# Designing a nanobody against very short patch repair endonuclease

The target was very short patch repair endonuclease from a Chloroflexota bacterium.

Target sequence (possibly a single domain): MSSVKSRDTTPELSVRSAIHRMGFRYSLHDRGLAGTPDIVLNRLRKVIFVNGCFWHQHTDCAAADRPKSNREFWDNKLDENIHRDQRNLEILLSDGWDALTVWECEIGNKDKLATKLLGFIDARQELD

Starting nanobody, numbered sequentially along the chain: EVQLVESGGGLVQAGGSLRLSCVASGIDIEDYLIAWYRQPPGNERDWVATIFLEVTLYADSVKGRFTVSRDNAKNTLYLQMNSLEPEDTATYYCWDGFNEIWGQGTLVTVSS

Structure prediction before any mutation:
Amino acid sequence: MSSVKSRDTTPELSVRSAIHRMGFRYSLHDRGLAGTPDIVLNRLRKVIFVNGCFWHQHTDCAAADRPKSNREFWDNKLDENIHRDQRNLEILLSDGWDALTVWECEIGNKDKLATKLLGFIDARQELD
Amino acid sequence: EVQLVESGGGLVQAGGSLRLSCVASGIDIEDYLIAWYRQPPGNERDWVATIFLEVTLYADSVKGRFTVSRDNAKNTLYLQMNSLEPEDTATYYCWDGFNEIWGQGTLVTVSS
Repeated sequence: MSSVKSRDTTPELSVRSAIHRMGFRYSLHDRGLAGTPDIVLNRLRKVIFVNGCFWHQHTDCAAADRPKSNREFWDNKLDENIHRDQRNLEILLSDGWDALTVWECEIGNKDKLATKLLGFIDARQELD
Repeated sequence: EVQLVESGGGLVQAGGSLRLSCVASGIDIEDYLIAWYRQPPGNERDWVATIFLEVTLYADSVKGRFTVSRDNAKNTLYLQMNSLEPEDTATYYCWDGFNEIWGQGTLVTVSS
């Protein structure tokens, strides 16, 4: 009987698994960095945020469609998240960090995820 | 114990082709990032190509001429090199990014 493959049950676990298999070393939840990035590649000064599409308002994504009822509440709440995300990104960039956002809707296609991660993390830099 | 063994190098005339092999043991190359590097005589190692899952990346200097492929049943990575130029002369290595292990290398010499 083939065993059931261990599957990442959250988007963060999927991204961590890919980075691990690529051979990159990382730390989690660095409290000294704006926005407390989910994954920190310290040697490369790069961070990765793994964002839910609804809560962080992924552009042109159906999963980010806003509720039609109680619009003032939801617009205020979600716009606050967008502005906070932008401020955190600006702080990270000003401190010399490079940042990538991976959206949870992007996790299902492992090859596309790998392409995005490899494009963000220059493989040549890892050798140094 | 993880090992990578390159083979297939040799002397070839410009415009010719070679196919290099990297046989892995102790790791399933299907699951991990594996790469080709080359070290021209008297120079540092240069990245050539990377494969992870179905994703391949190539250095600009080899795009369109070199192709990476994998035979998972043989646990072997290949580098097909076409339209070879004298500047491609180097020792070619495969590299396992997960264990940070290099192969012994295989020499490719391209003559005019």

All structures and binding outcomes were computed predictions, and nothing was measured.

## Round 1: position 53

Changing L to Y at position 53, in the nanobody's CDR2, was predicted to strengthen binding. Both side chains rested against target K110, and binder W102 lost its contact with target L127, so the contacts did not explain the gain. An aromatic ring may simply have covered the lysine's hydrocarbon stem better. This variant became the parent.

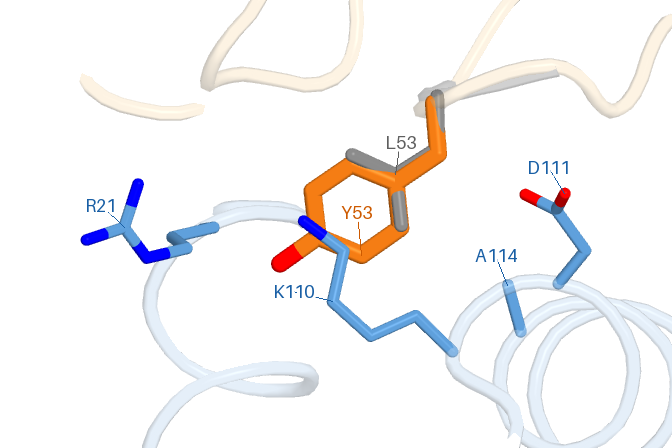
L to Y at position 53 near target R21, K110, D111 and A114, with the old side chain gray, the new one orange and target residues blue. Only one of the repeated predictions is pictured each time, with dashes for its possible hydrogen bonds; the description keeps to bonds found in a majority of the models.

## Round 2: positions 32 and 55

Together, Y to M at position 32 in CDR1 and V to L at position 55 in CDR2 were expected to reduce affinity sharply. In the parent, Y32 lay against target R21, and V55 against target D111 and L118. The variant could not be placed reliably on the target, and the two effects could not be separated. Neither change was kept.

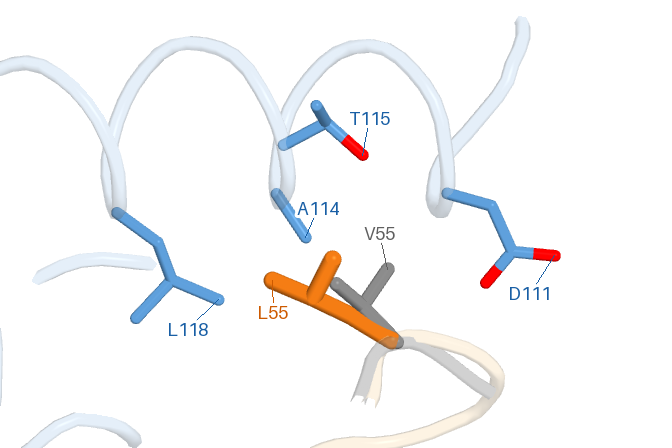
V to L at position 55, overlaid on the parent's pose, with target D111, A114, T115 and L118.

## Round 3: position 97

With G to N at position 97, in CDR3, the nanobody was predicted to bind more tightly. Glycine had only grazed target M22 and G23, whereas asparagine formed a hydrogen bond to the M22 backbone, a likely source of the gain. Elsewhere, binder V55 picked up target A114, and binder D31 lost a backbone hydrogen bond to target R21. N97 joined Y53 in the new parent.

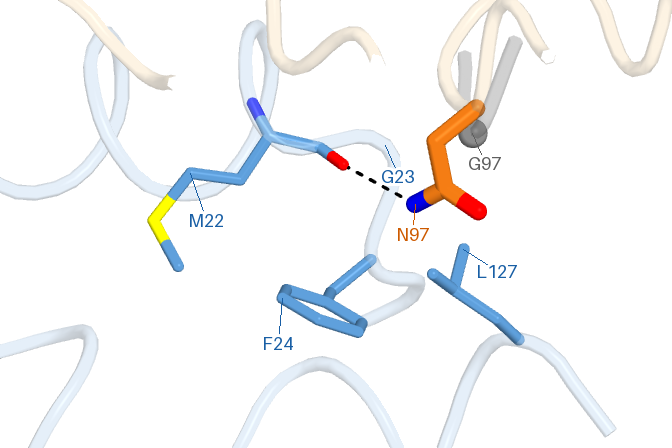
G to N at position 97, beside target M22, G23, F24 and L127.

## Round 4: positions 53 and 97

Combining Y to W at position 53 with N to V at position 97 scored far below the parent. Tryptophan kept the contacts with target K110 and A114 and added A18. Valine touched target G23 but had no polar group to maintain the hydrogen bond to M22. That loss plausibly hurt, although the larger ring could also have contributed.

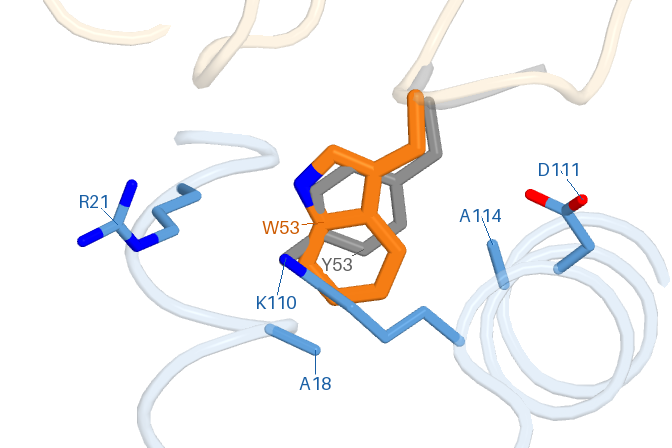
Y to W at position 53, among target A18, R21, K110, D111 and A114.

## Round 5: position 55

The predicted effect of V to M at position 55 was strongly negative. Valine had nestled against D111, A114, T115 and L118 on a target helix, while methionine retained only T115 and L118. A short, branched side chain apparently fitted this surface better than a long, flexible one. A salt bridge gained between binder E100 and target R25 did not compensate.

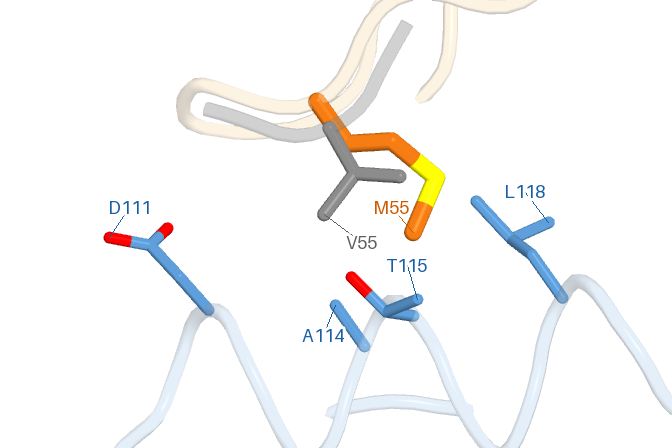
V to M at position 55, facing target D111, A114, T115 and L118.

## Round 6: position 53

Changing Y to R at position 53 was predicted to weaken binding. Tyrosine's contacts with target K110 and A114 disappeared, and the arginine sat close to target R21, where the like charges probably repelled. Binder E54 also lost its backbone hydrogen bond to target D111, and binder V55 no longer touched that residue.

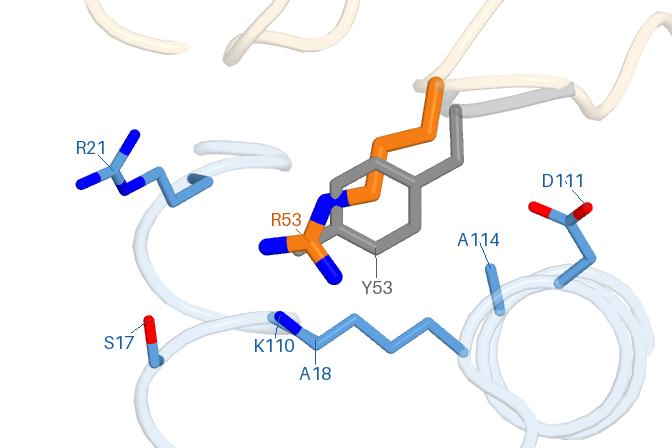
Y to R at position 53, with target S17, A18, R21, K110, D111 and A114.

## Round 7: position 97

The variant with N to L at position 97 scored below the parent. Leucine traded the hydrogen bond to the target M22 backbone for packing against G23 and F24, which suggested that nonpolar contact was a poor substitute here. Binder W102 regained target L127, but binder V55 lost target A114 and T115.

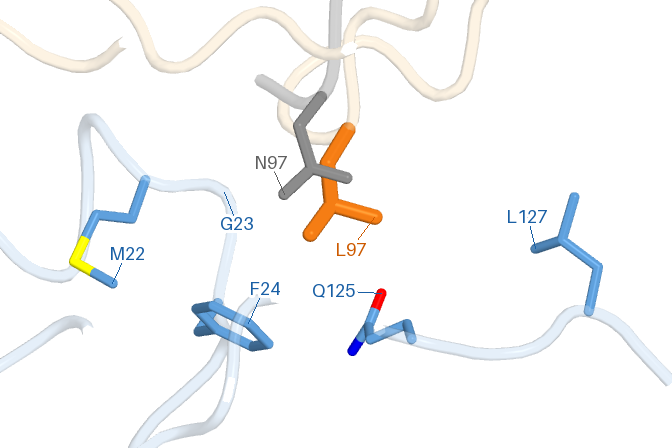
N to L at position 97, near target M22, G23, F24, Q125 and L127.

## Round 8: position 97

A change of N to F at position 97 was expected to reduce affinity greatly. No dependable binding arrangement emerged, so the new contacts were unknown. Phenylalanine could not supply asparagine's hydrogen bond to target M22, and its ring may have been too bulky so near the target backbone.

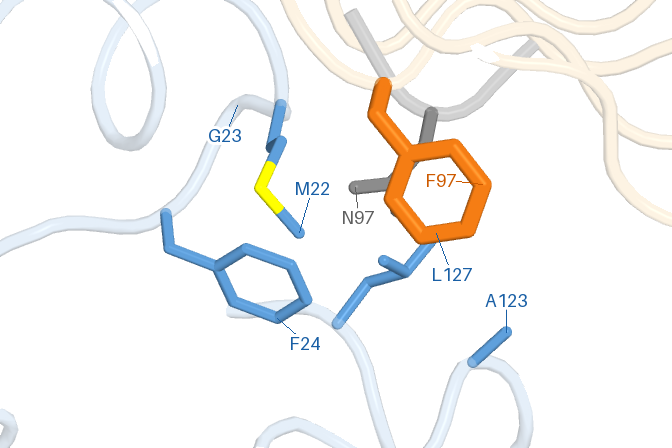
N to F at position 97, with target M22, G23, F24, A123 and L127.

## Round 9: positions 55 and 97

Carrying both V to F at position 55 and N to T at position 97, the nanobody was predicted to bind far more weakly. Its placement on the target became uncertain. The ring may have crowded the target helix around A114 and T115, where valine had fitted, and threonine may have been too short to bond to target M22. Either could have been responsible.

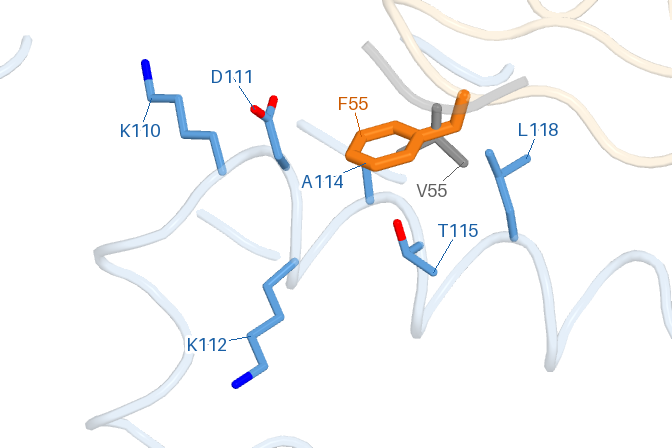
V to F at position 55, alongside target K110, D111, K112, A114, T115 and L118.

## Round 10: position 54

Changing E to T at position 54, in CDR2, left predicted binding about the same. Both residues touched target D111 and made a backbone hydrogen bond to it. Threonine added another hydrogen bond to D111 with no clear benefit, perhaps because exposed polar groups bond about as well to water. The parent kept E54.

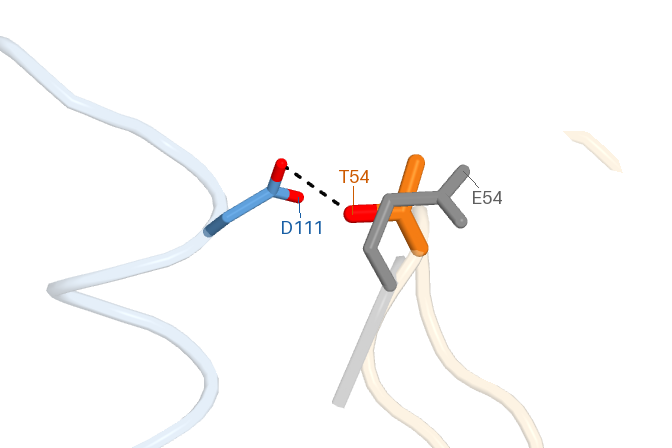
E to T at position 54, next to target D111.

## Round 11: positions 33 and 52

The pairing of L to I at position 33 in CDR1 and F to L at position 52 in CDR2 scored far below the parent. Binder L33 had shared a backbone-to-backbone hydrogen bond with target R21 and touched M22. Binder F52 had spanned two target helices, meeting A18, R21 and M22 on one and A114 and L118 on the other. Although both replacements were hydrophobic, no trustworthy complex was predicted, hinting that shape mattered at one or both positions.

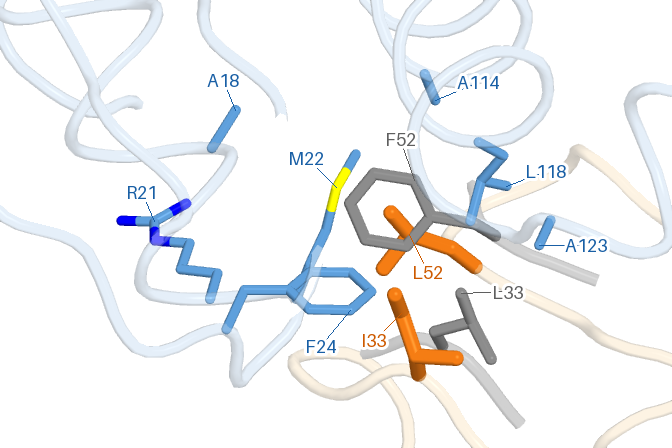
F to L at position 52 and L to I at position 33, with target A18, R21, M22, F24, A114, L118 and A123.

## Round 12: position 33

For L to Q at position 33, the predicted effect was negative. Glutamine preserved both the backbone bond with target R21 and the contact with M22. Binder Y37 gained a hydrogen bond to target R124 and binder L57 reached target Q125, while binder V55 lost target A114. These shifts gave no clear explanation, though a polar amide may have suited the methionine less well than leucine did.

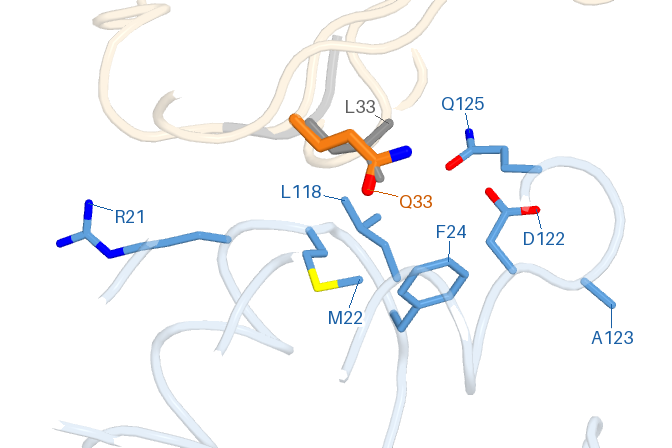
L to Q at position 33, among target R21, M22, F24, L118, D122, A123 and Q125.

## Round 13: positions 50 and 53

Two CDR2 changes, T to V at position 50 and Y to L at position 53, scored about level with the parent. Valine reached target L127, whereas threonine had made no lasting contact. Leucine held target K110 but gave up A114. Binder L33 also met target L127 and binder Y37 hydrogen-bonded to its backbone, while binder F52 lost target L118. Gains and losses may have cancelled, and the parent was retained.

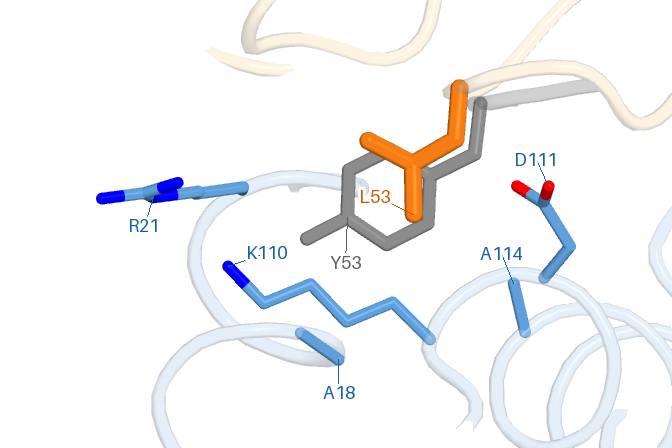
Y to L at position 53, near target A18, R21, K110, D111 and A114.

## Round 14: positions 31 and 55

Changing D to R at position 31 in CDR1 along with V to N at position 55 was predicted to weaken binding severely. The variant had no well-defined position on the target. The first change replaced the salt-bridge partner of target R21 with a like charge, and the second put a polar group where valine had met target A114 and L118. Both were plausible causes.

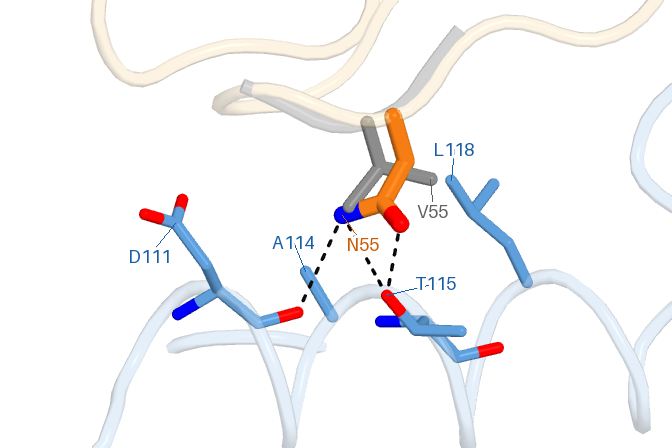
V to N at position 55, with target D111, A114, T115 and L118.

## Round 15: position 53

With Y to K at position 53, the nanobody was predicted to bind much more weakly. Tyrosine had leaned on target K110 and A114, but the lysine variant could not be positioned with confidence. As with arginine, a positive charge was probably unwelcome near target R21 and K110.

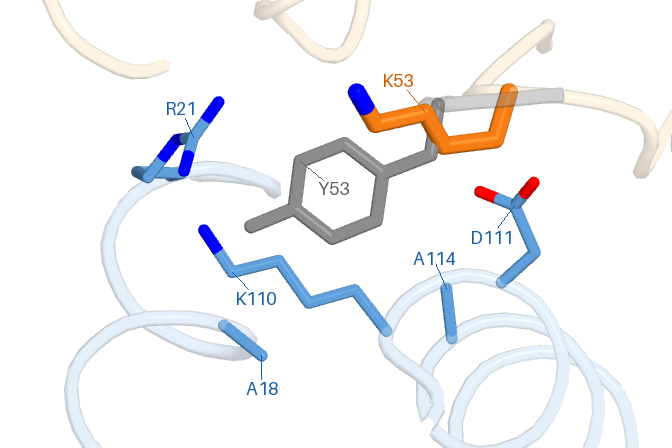
Y to K at position 53, beside target A18, R21, K110, D111 and A114.

## Round 16: positions 35 and 52

Jointly, A to L at position 35 in CDR1 and F to S at position 52 were expected to reduce affinity by a wide margin. The modelled complex was too uncertain to interpret. Serine removed the ring that had bridged the target helices, while leucine added bulk at a position with no consistent target contact and might have disturbed the nanobody itself. Their separate costs remained unknown.

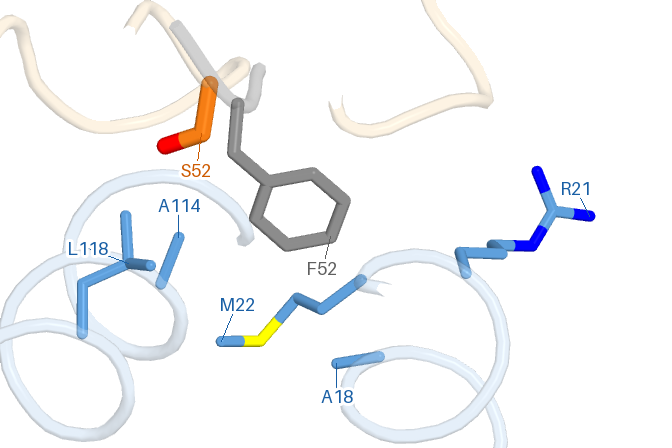
F to S at position 52, overlaid on the parent's pose, with target A18, R21, M22, A114 and L118.

## Round 17: positions 54 and 100

Together, E to D at position 54 and E to K at position 100 in CDR3 were expected to enhance affinity. Aspartate kept the backbone hydrogen bond to target D111, but lost the packing there and brought the two negative charges close. Lysine formed a hydrogen bond to the target G23 backbone, whereas binder E100 had lacked a stable partner. Binder W102 also regained target L127. The lysine looked the likelier contributor, but neither change was tested alone. Both were carried into the new parent.

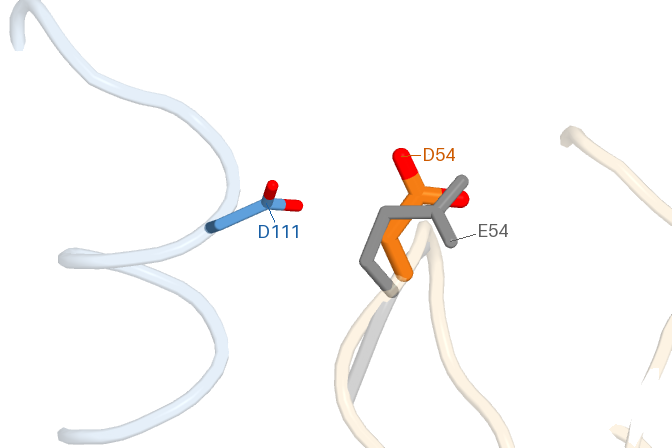
E to D at position 54, next to target D111.

## Round 18: position 52

The variant with F to W at position 52 scored far below the parent. Tryptophan kept target A18, M22 and A114 and added L117 and L118, but lost R21. Binder L33 also lost its backbone-to-backbone hydrogen bond with target R21. The larger ring may have wedged the two backbones apart, at a cost that outweighed the extra packing.

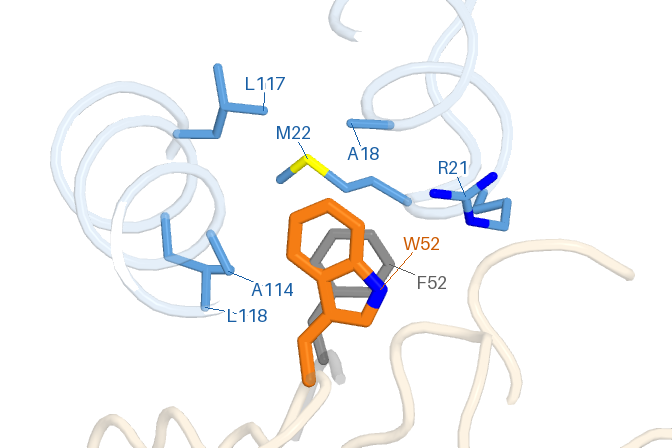
F to W at position 52, among target A18, R21, M22, A114, L117 and L118.

## Final design

The best design came from round 17 and was predicted to bind far more tightly than the starting nanobody, with a confidently modelled interface. It carried L to Y at position 53, E to D at position 54, G to N at position 97 and E to K at position 100.

Final sequence: EVQLVESGGGLVQAGGSLRLSCVASGIDIEDYLIAWYRQPPGNERDWVATIFYDVTLYADSVKGRFTVSRDNAKNTLYLQMNSLEPEDTATYYCWDNFNKIWGQGTLVTVSS

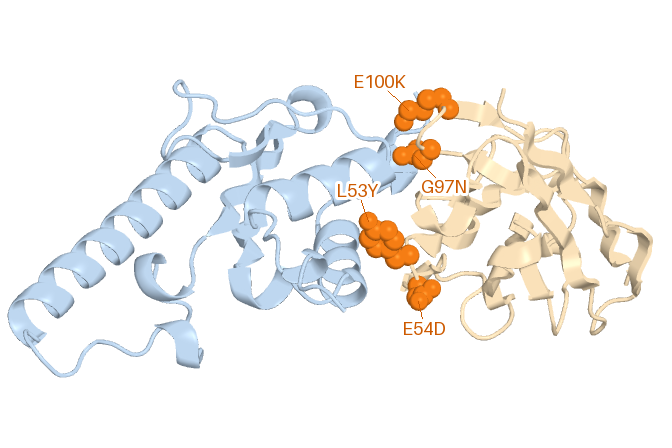
The whole final complex, with the target pale blue, the binder pale orange and side chains that differ from the start as orange spheres.

## What the predictions favored

The predictions favored a closely fitted hydrophobic center in CDR2. Binder F52 bridged the target helices bearing M22 and A114, and the small, branched V55 sat against target D111, A114, T115 and L118. Beside them, an uncharged side chain suited position 53 against target K110, with tyrosine preferred to leucine when compared directly. Position 54, which bonded to target D111 through the backbone, was more tolerant.

Around this center, the favored design made hydrogen bonds to the target backbone: from the main chain of the nonpolar L33 to R21, from the small, polar N97 to M22, and from K100 to G23, although the benefit of K100 was never isolated. Binder D31 formed a salt bridge with target R21, and framework residues Y37, W47 and W102 covered target R124 and L127.

The predictions argued against enlarging position 52 or 55, placing a positive charge at 53, introducing a polar glutamine at 33, or exchanging N97 for a hydrophobic residue. Extra contacts did not pay when they came at the expense of a hydrogen bond to the target backbone.